The binder, a two-helix minibinder, covers a surface where strands, loops and short helical stretches meet on PrgE, a Lactococcus protein annotated as a type III secretion system protein. Acidic side chains are plentiful there, interspersed with polar and aromatic ones.

Target sequence (possibly a single domain): MKFEVKTEQRSTEYKDFPEGVHEATIARAQMTRTNDGMRNMIKLRITGENEESGFYNITFGDEMGEEQLMFVLTSIMNNGFDIPEEIDYDYNQETVDFLKNKPVYIEVKNKIYMGKTRGNITRVLNQEEFDALYEDE

Starting binder: GPTPAEKLRAFRIRMAREEAKLARKQEELANADEGSRSRVQFNILNARQRMSYVRKSIEEAEAQ

This is the structural model for those sequences.
């Protein structure tokens, strides 16, 4: 293939998830902190089957964050991946490395902000939750 | 919670849905251009993994 210089800016369109439940993938997981700097946080970028994108944050420091992580792992298992027992699932690099590229079920609810509707990822779902909310096309 | 029979029925309905979705993705792959081929292949891989889990769940429910 002959090299050809590309000077045109390519379109990079990501779109919000529509409201409802989706089969999706954790495209990236990174260790960070909340905006106020008070808590450790794993930030997930989640992508859909039709180029949708959104974020889901696991905030550590209480039982809610532990529950969030357990539902993420359960969702991964329900999507056909083993969950290794040797990993200490917590705010650490080994957990982040495991989560990357794993499929999950998600729930999206619309939020209205300044007259615009935005798809907001509100939960990562286990299989029972997903099946109960899933609507046939 | 649901009985084993109720779980089995639900899993079989889920499997039928997944089979139909996989067939549509395979057709989409056959018509995919270069820009979308990898994405559709990845979606197919994920669908097959989900079906494997549902199949295991059916086998477990049938054993009860």
């Amino acid at each position: 293939m002959k090299f050809e210089v590309k000077t045109e800016q390519r379109s990079t369109e990501y779109k919000d998830f529509p409201e409802g439940v989706h089969e999706a993938t954790i495209a990236r997981a990174q260790m960070t902190r909340t905006n106020d700097g008070m808590r450790n946080m794993i930030k997930l970028r989640i992508t859909g089957e039709n180029e949708e994108s959104g974020f889901y944050n696991i905030t550590f420091g209480d039982e809610m964050g532990e529950e969030q992580l357990m539902f993420v792992l359960t969702s991964i298992m329900n999507n056909g991946f083993d969950i290794p027992e040797e990993i200490d699932y917590d705010y650490n690099q080994e957990t982040v490395d495991f989560l990357k590229n794993k499929p999950v079920y998600i729930e999206v609810k619309n939020k209205i902000y300044m007259g615009k509707t935005r798809g907001n990822i509100t939960r990562v779902l286990n299989q029972e939750e997903f099946d109960a909310l899933y609507e046939d096309e | 919670g649901p009985t084993p029979a109720e779980k089995l029925r639900a899993f079989r309905i889920r499997m039928a849905r997944e089979e139909a979705k996989l067939a549509r993705k395979q057709e989409e792959l056959a018509n995919a251009d270069e820009g979308s081929r990898s994405r559709v292949q990845f979606n197919i891989l994920n669908a097959r993994q989900r079906m494997s889990y549902v199949r295991k769940s059916i086998e477990e429910a049938e054993a009860q």

All structures and binding outcomes below are computed rather than measured. Replaced residues always belong to the binder, and their contact partners to the target.

The first variant is E18Q+A47V. Glu18, in helix 1, lies near the like-charged target Glu23, while Ala47, in helix 2, has no stable contact. Predicted binding is up relative to the start, and the variant becomes the current lead. Gln18 hydrogen-bonds to Glu23, and Val47 finds no partner. Trading repulsion for a hydrogen bond plausibly helps, although neither replacement is tested alone.

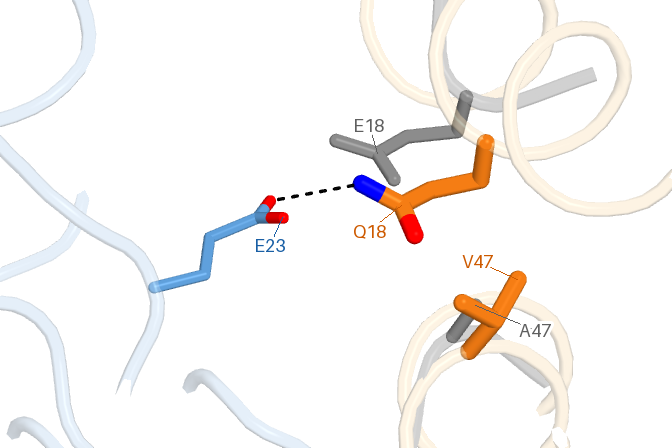
E18Q+A47V with target Glu23, showing old side chains in gray, new ones in orange and target residues in blue. Dashes in these pictures mark polar contacts in a single prediction; the text goes by what most predictions agree on, which may be fewer bonds.

R14G+K25R+R39L+R50S alters four residues that form salt bridges with target Asp131, Glu49, Glu51 and Glu23, respectively. The combination pushes predicted binding sharply downward. No reliable bound arrangement emerges, probably because three positive charges facing an acidic surface vanish together.

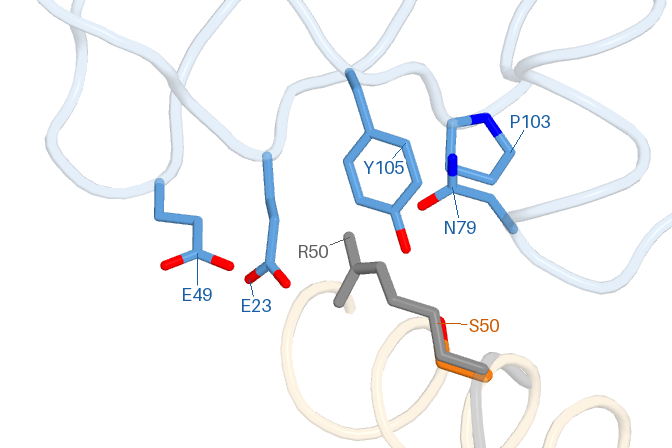
R50S, overlaid on the lead's pose, near target Glu23, Asn79 and Tyr105.

In Q18R+F42W+N43Q+R50E, the original Gln18 and Arg50 both engage target Glu23, Phe42 rests against Thr25, and Asn43 bonds to the Glu49 backbone. A large impairment is predicted. The binder cannot be placed with confidence; a carboxylate at position 50 may repel Glu23, but the other replacements could contribute.

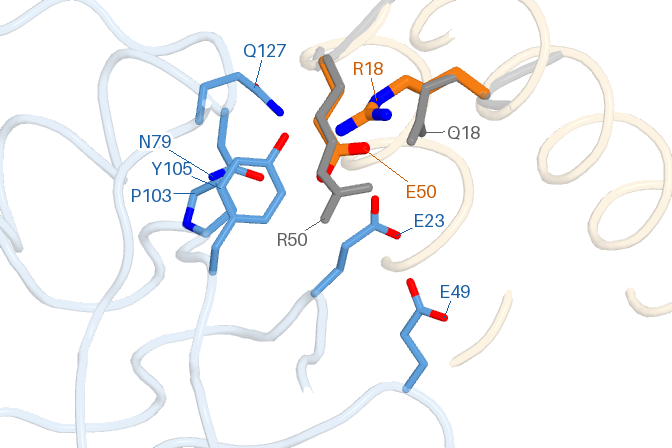
R50E+Q18R, overlaid on the lead's pose, near target Glu23, Glu49 and Tyr105.

K21E+R50L replaces Lys21, which pairs with target Glu23 and Glu49, and Arg50, which pairs with Glu23 and hydrogen-bonds to Asn79. This makes for a far worse predicted binder, with no dependable docking position. Losing both salt bridges to Glu23 while adding a negative charge nearby is a likely cause.

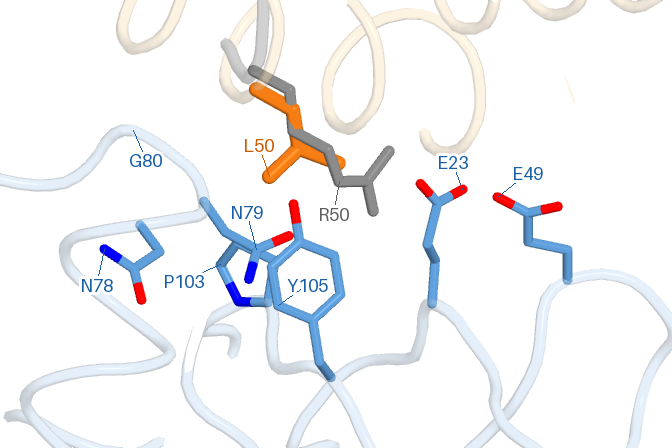
R50L, overlaid on the lead's pose, near target Glu23, Asn79 and Pro103.

R17I changes a helix 1 arginine that pairs with target Asp131 and lies against Tyr134. Computed binding is far down on the current lead, and the complex becomes uncertain. Short, branched isoleucine presumably lacks the reach and polarity this site favors.

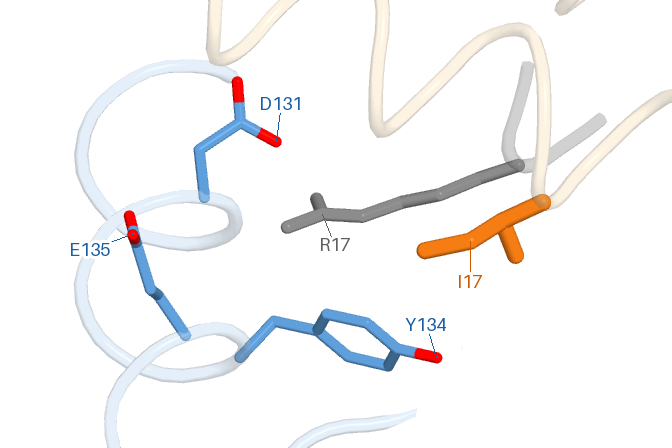
R17I with target Asp131, Tyr134 and Glu135.

R17Q+K21L+N43E+R50Q involves Arg17's salt bridge to target Asp131, those of Lys21 and Arg50 to Glu23, and Asn43's bond to the Glu49 backbone. The set drives expected binding steeply downward. No trustworthy placement remains, consistent with removing three positive charges and adding a negative one opposite acidic residues.

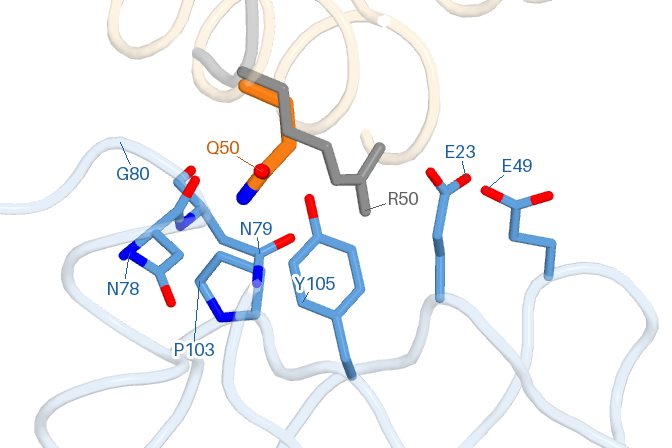
R50Q, overlaid on the lead's pose, near target Glu23, Glu49 and Asn79.

In F11Y+N46L+S57Q+A61L, only Asn46 starts with a stable contact, a hydrogen bond to target Thr25. An improvement is predicted, and all four replacements enter the current lead. Leu46 settles against target Phe81 and Pro103, while the others make no lasting contact. Nonpolar packing may help, as may the greater helix propensity of leucine and glutamine over asparagine and serine, but the credit cannot be apportioned.

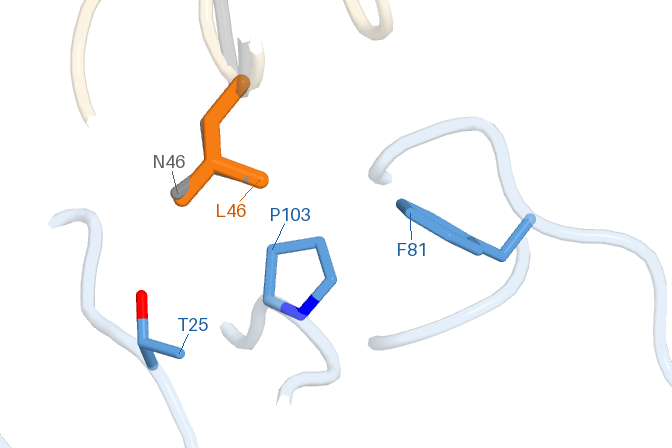
N46L with target Thr25, Phe81 and Pro103.

E28R reverses the charge of a helix 1 residue with no regular target partner. It makes for a much worse binder in the prediction. Arg28 only grazes target Glu49, while binder Arg17 loses its salt bridge and binder Asn43 its hold on Glu49. The new charge may disturb the neighboring basic residues of the binder; an acidic target does not reward every added arginine.

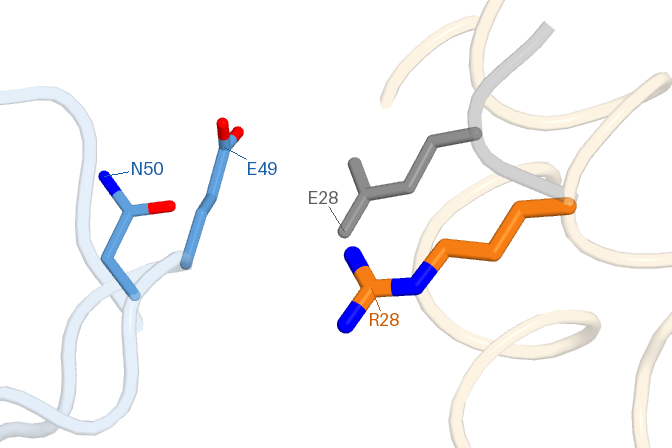
E28R with target Glu49 and Asn50.

R14M+Q49Y+R50K+Y53H spans both helices. Arg14 and Arg50 pair with target Asp131 and Glu23, binder Gln49 touches Gly80 and Phe81, and Tyr53 touches Asn78 and Gly80. Modelled binding falls far below the current lead's. With no reliable complex to inspect, the cause is unresolved, though keeping a positive charge at position 50 does not suffice here.

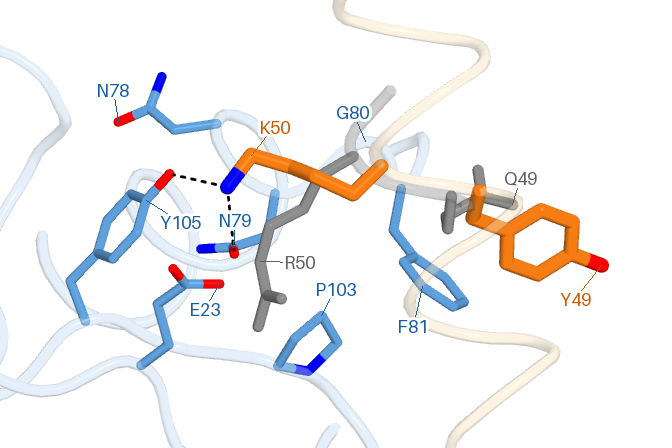
R50K+Q49Y with target Glu23, Asn79, Gly80 and Phe81.

N43S+Q49E changes two amides that hydrogen-bond to the target backbone, Asn43 at Glu49 and Gln49 at Gly80. The pair pushes predicted binding strongly downward. Ser43 scarcely reaches its partner, and the binder's new Glu49 keeps only the Phe81 contact. Serine is probably too short, and glutamate cannot donate a hydrogen bond as glutamine does.

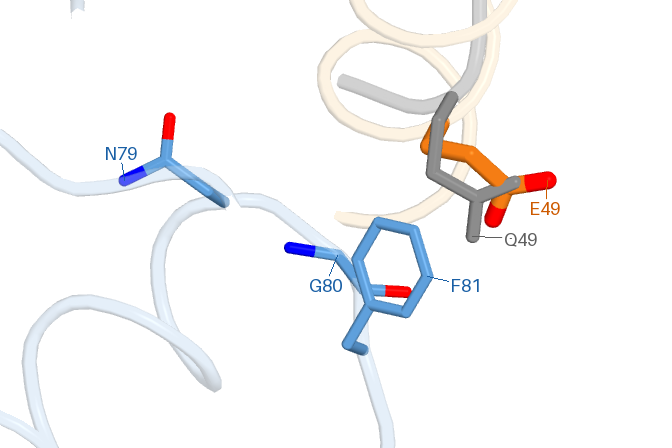
Q49E with target Asn79, Gly80 and Phe81.

I13T+R17E replaces Ile13, which has no stable contact, and Arg17, the partner of target Asp131 and Tyr134. The prediction is an impairment. Glu17 still lies against Tyr134 but forms no salt bridge, and binder Asn43 releases target Glu49. Binder Arg14 gains a bridge to Glu23, which may cushion the loss. Since R17I fares worse, charge alone seems not to explain position 17.

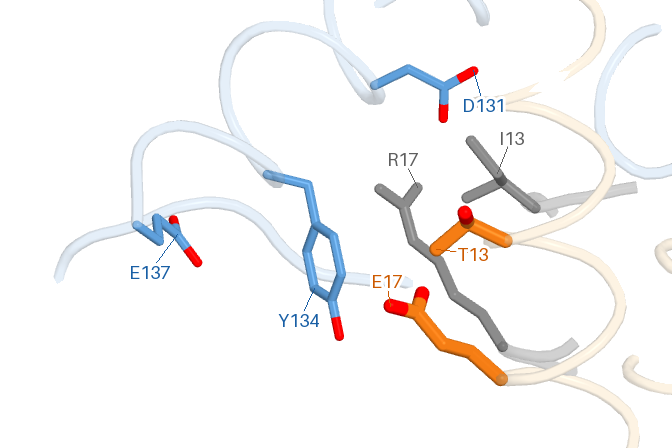
R17E+I13T with target Asp131, Tyr134 and Glu137.

V54T puts a hydroxyl on a helix 2 residue that makes no persistent target contact. It makes for a better predicted binder and is carried into the current lead. Thr54 has no partner either, but binder Arg14 and Arg50 now touch target Tyr105, and binder Lys21 leans on Glu23, while binder Gln18 loses its hydrogen bond. A small shift of the helices is possible, though no direct contact explains the gain.

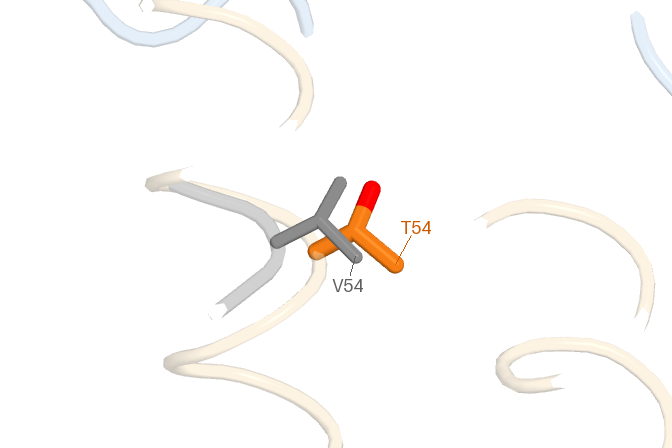
V54T, with no target residue close enough to draw.

In R12H+S36D+F42E+L46N, Arg12 and the loop residue Ser36 lack stable partners, whereas Phe42 and Leu46 rest on target Thr25 and Pro103. Predicted binding is about flat against the current lead, which is retained. Asp36 approaches the like-charged target Glu51, Asn46 brushes Thr25, and His12 and Glu42 hold no contact. The packing at positions 42 and 46 thus appears dispensable, a caution against crediting Leu46 alone for the earlier gain.

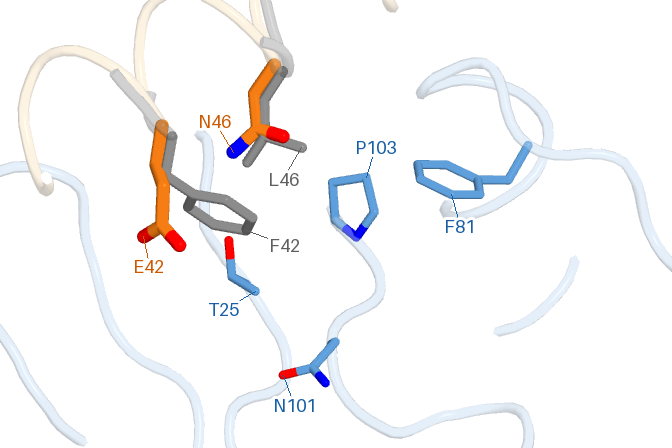
L46N+F42E with target Thr25, Phe81, Asn101 and Pro103.

R14Y+R50E replaces Arg14, which engages target Tyr105, Gln127 and Asp131, and Arg50, which engages Glu23, Asn79 and Tyr105. Together they send computed binding far downward, leaving no credible docking position. The likely reason is the loss of two polar networks, compounded by repulsion from Glu23.

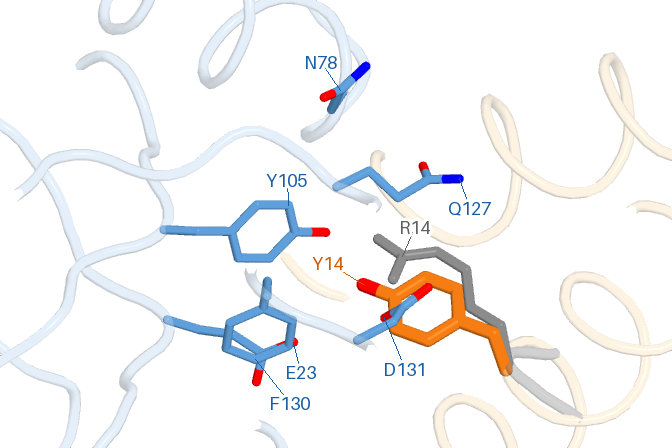
R14Y, overlaid on the lead's pose, near target Tyr105, Gln127 and Asp131.

R39K exchanges a helix 2 arginine that hydrogen-bonds to the backbone of target Glu49. The prediction is a probable wash, so Arg39 stays. Lys39 forms a salt bridge with target Glu51 instead, perhaps offsetting the backbone bonds lost at binder positions 39 and 43.

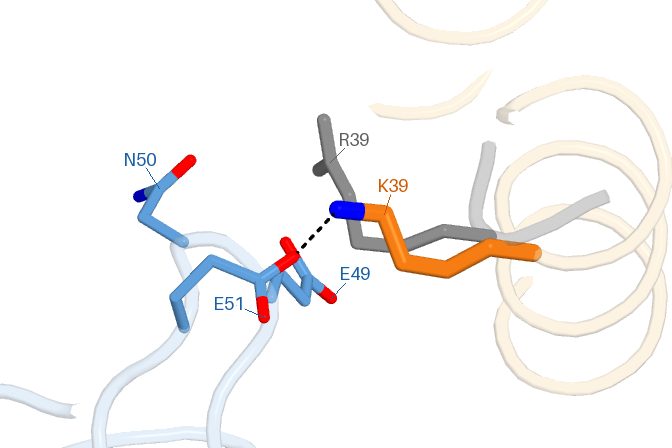
R39K with target Glu49, Asn50 and Glu51.

R50A trims to a methyl group the side chain that contacts target Glu23, Asn79 and Tyr105. This makes for a worse predicted binder. Ala50 touches Asn79 and forms a backbone hydrogen bond with it, but the Glu23 salt bridge is gone and binder Asn43 leaves target Glu49. Arginine's charge and reach both probably contribute.

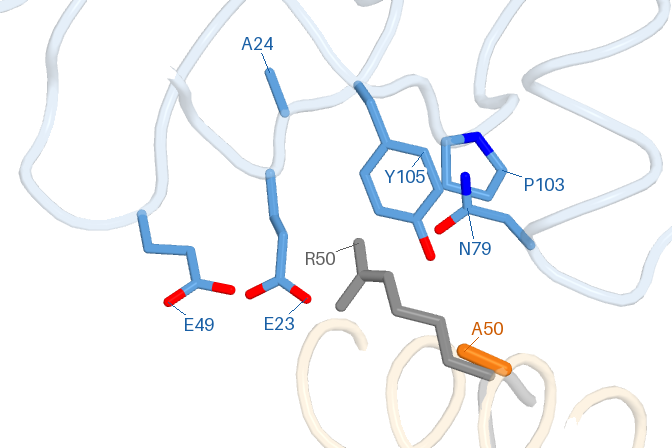
R50A with target Glu23, Asn79 and Tyr105.

R50Y places an aromatic ring among those same partners of Arg50. Expected binding is far down on the current lead, and the binder has no well-defined placement. Because alanine costs less, the rigid ring probably adds crowding to the loss of charge.

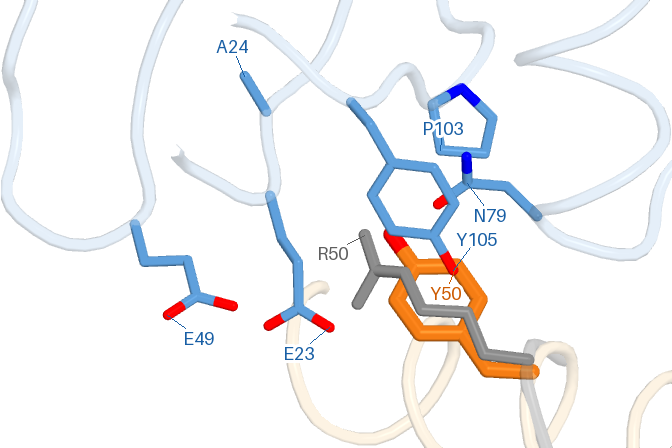
R50Y, overlaid on the lead's pose, near target Glu23, Asn79 and Tyr105.

The best design overall carries F11Y+E18Q+N46L+A47V+V54T+S57Q+A61L. It is predicted to bind far better than the start, with a confidently modelled interface.

Final binder: GPTPAEKLRAYRIRMARQEAKLARKQEELANADEGSRSRVQFNILLVRQRMSYTRKQIEELEAQ

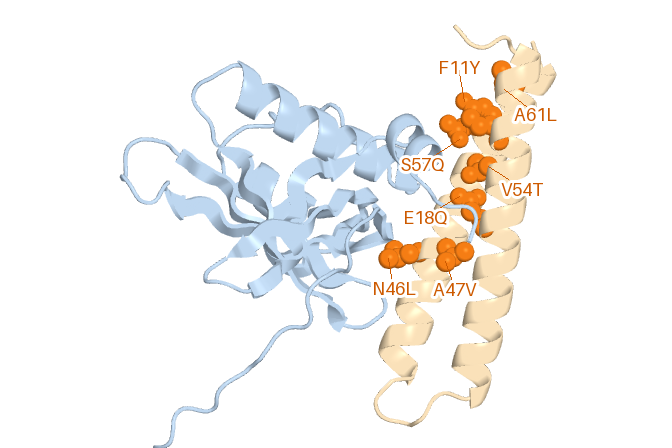
The final complex, with the target pale blue, the binder pale orange and side chains that differ from the start as orange spheres.

The predictions favor long, basic side chains positioned to meet the target's carboxylates. The clearest cases are binder Arg50, against target Glu23, Asn79 and Tyr105, and binder Arg17, against Asp131 and Tyr134. Binder Arg14 and Lys21 also form salt bridges, and the amides Asn43 and Gln49 bond to the target backbone; these seem worth keeping, although they are changed only in combinations. Binder Lys25, Tyr53 and Gln57 extend the interface to target Glu49, Asn78 and Gln127, respectively.

Binder position 39 accepts arginine or lysine, and positions 42 and 46 appear tolerant. A neutral amide at 18 accompanies a predicted gain, and threonine at 54 yields one without a direct contact. The predictions disfavor removing the central arginines, putting a ring at 50 or isoleucine at 17, introducing acids at the salt-bridging positions, and adding arginine at 28.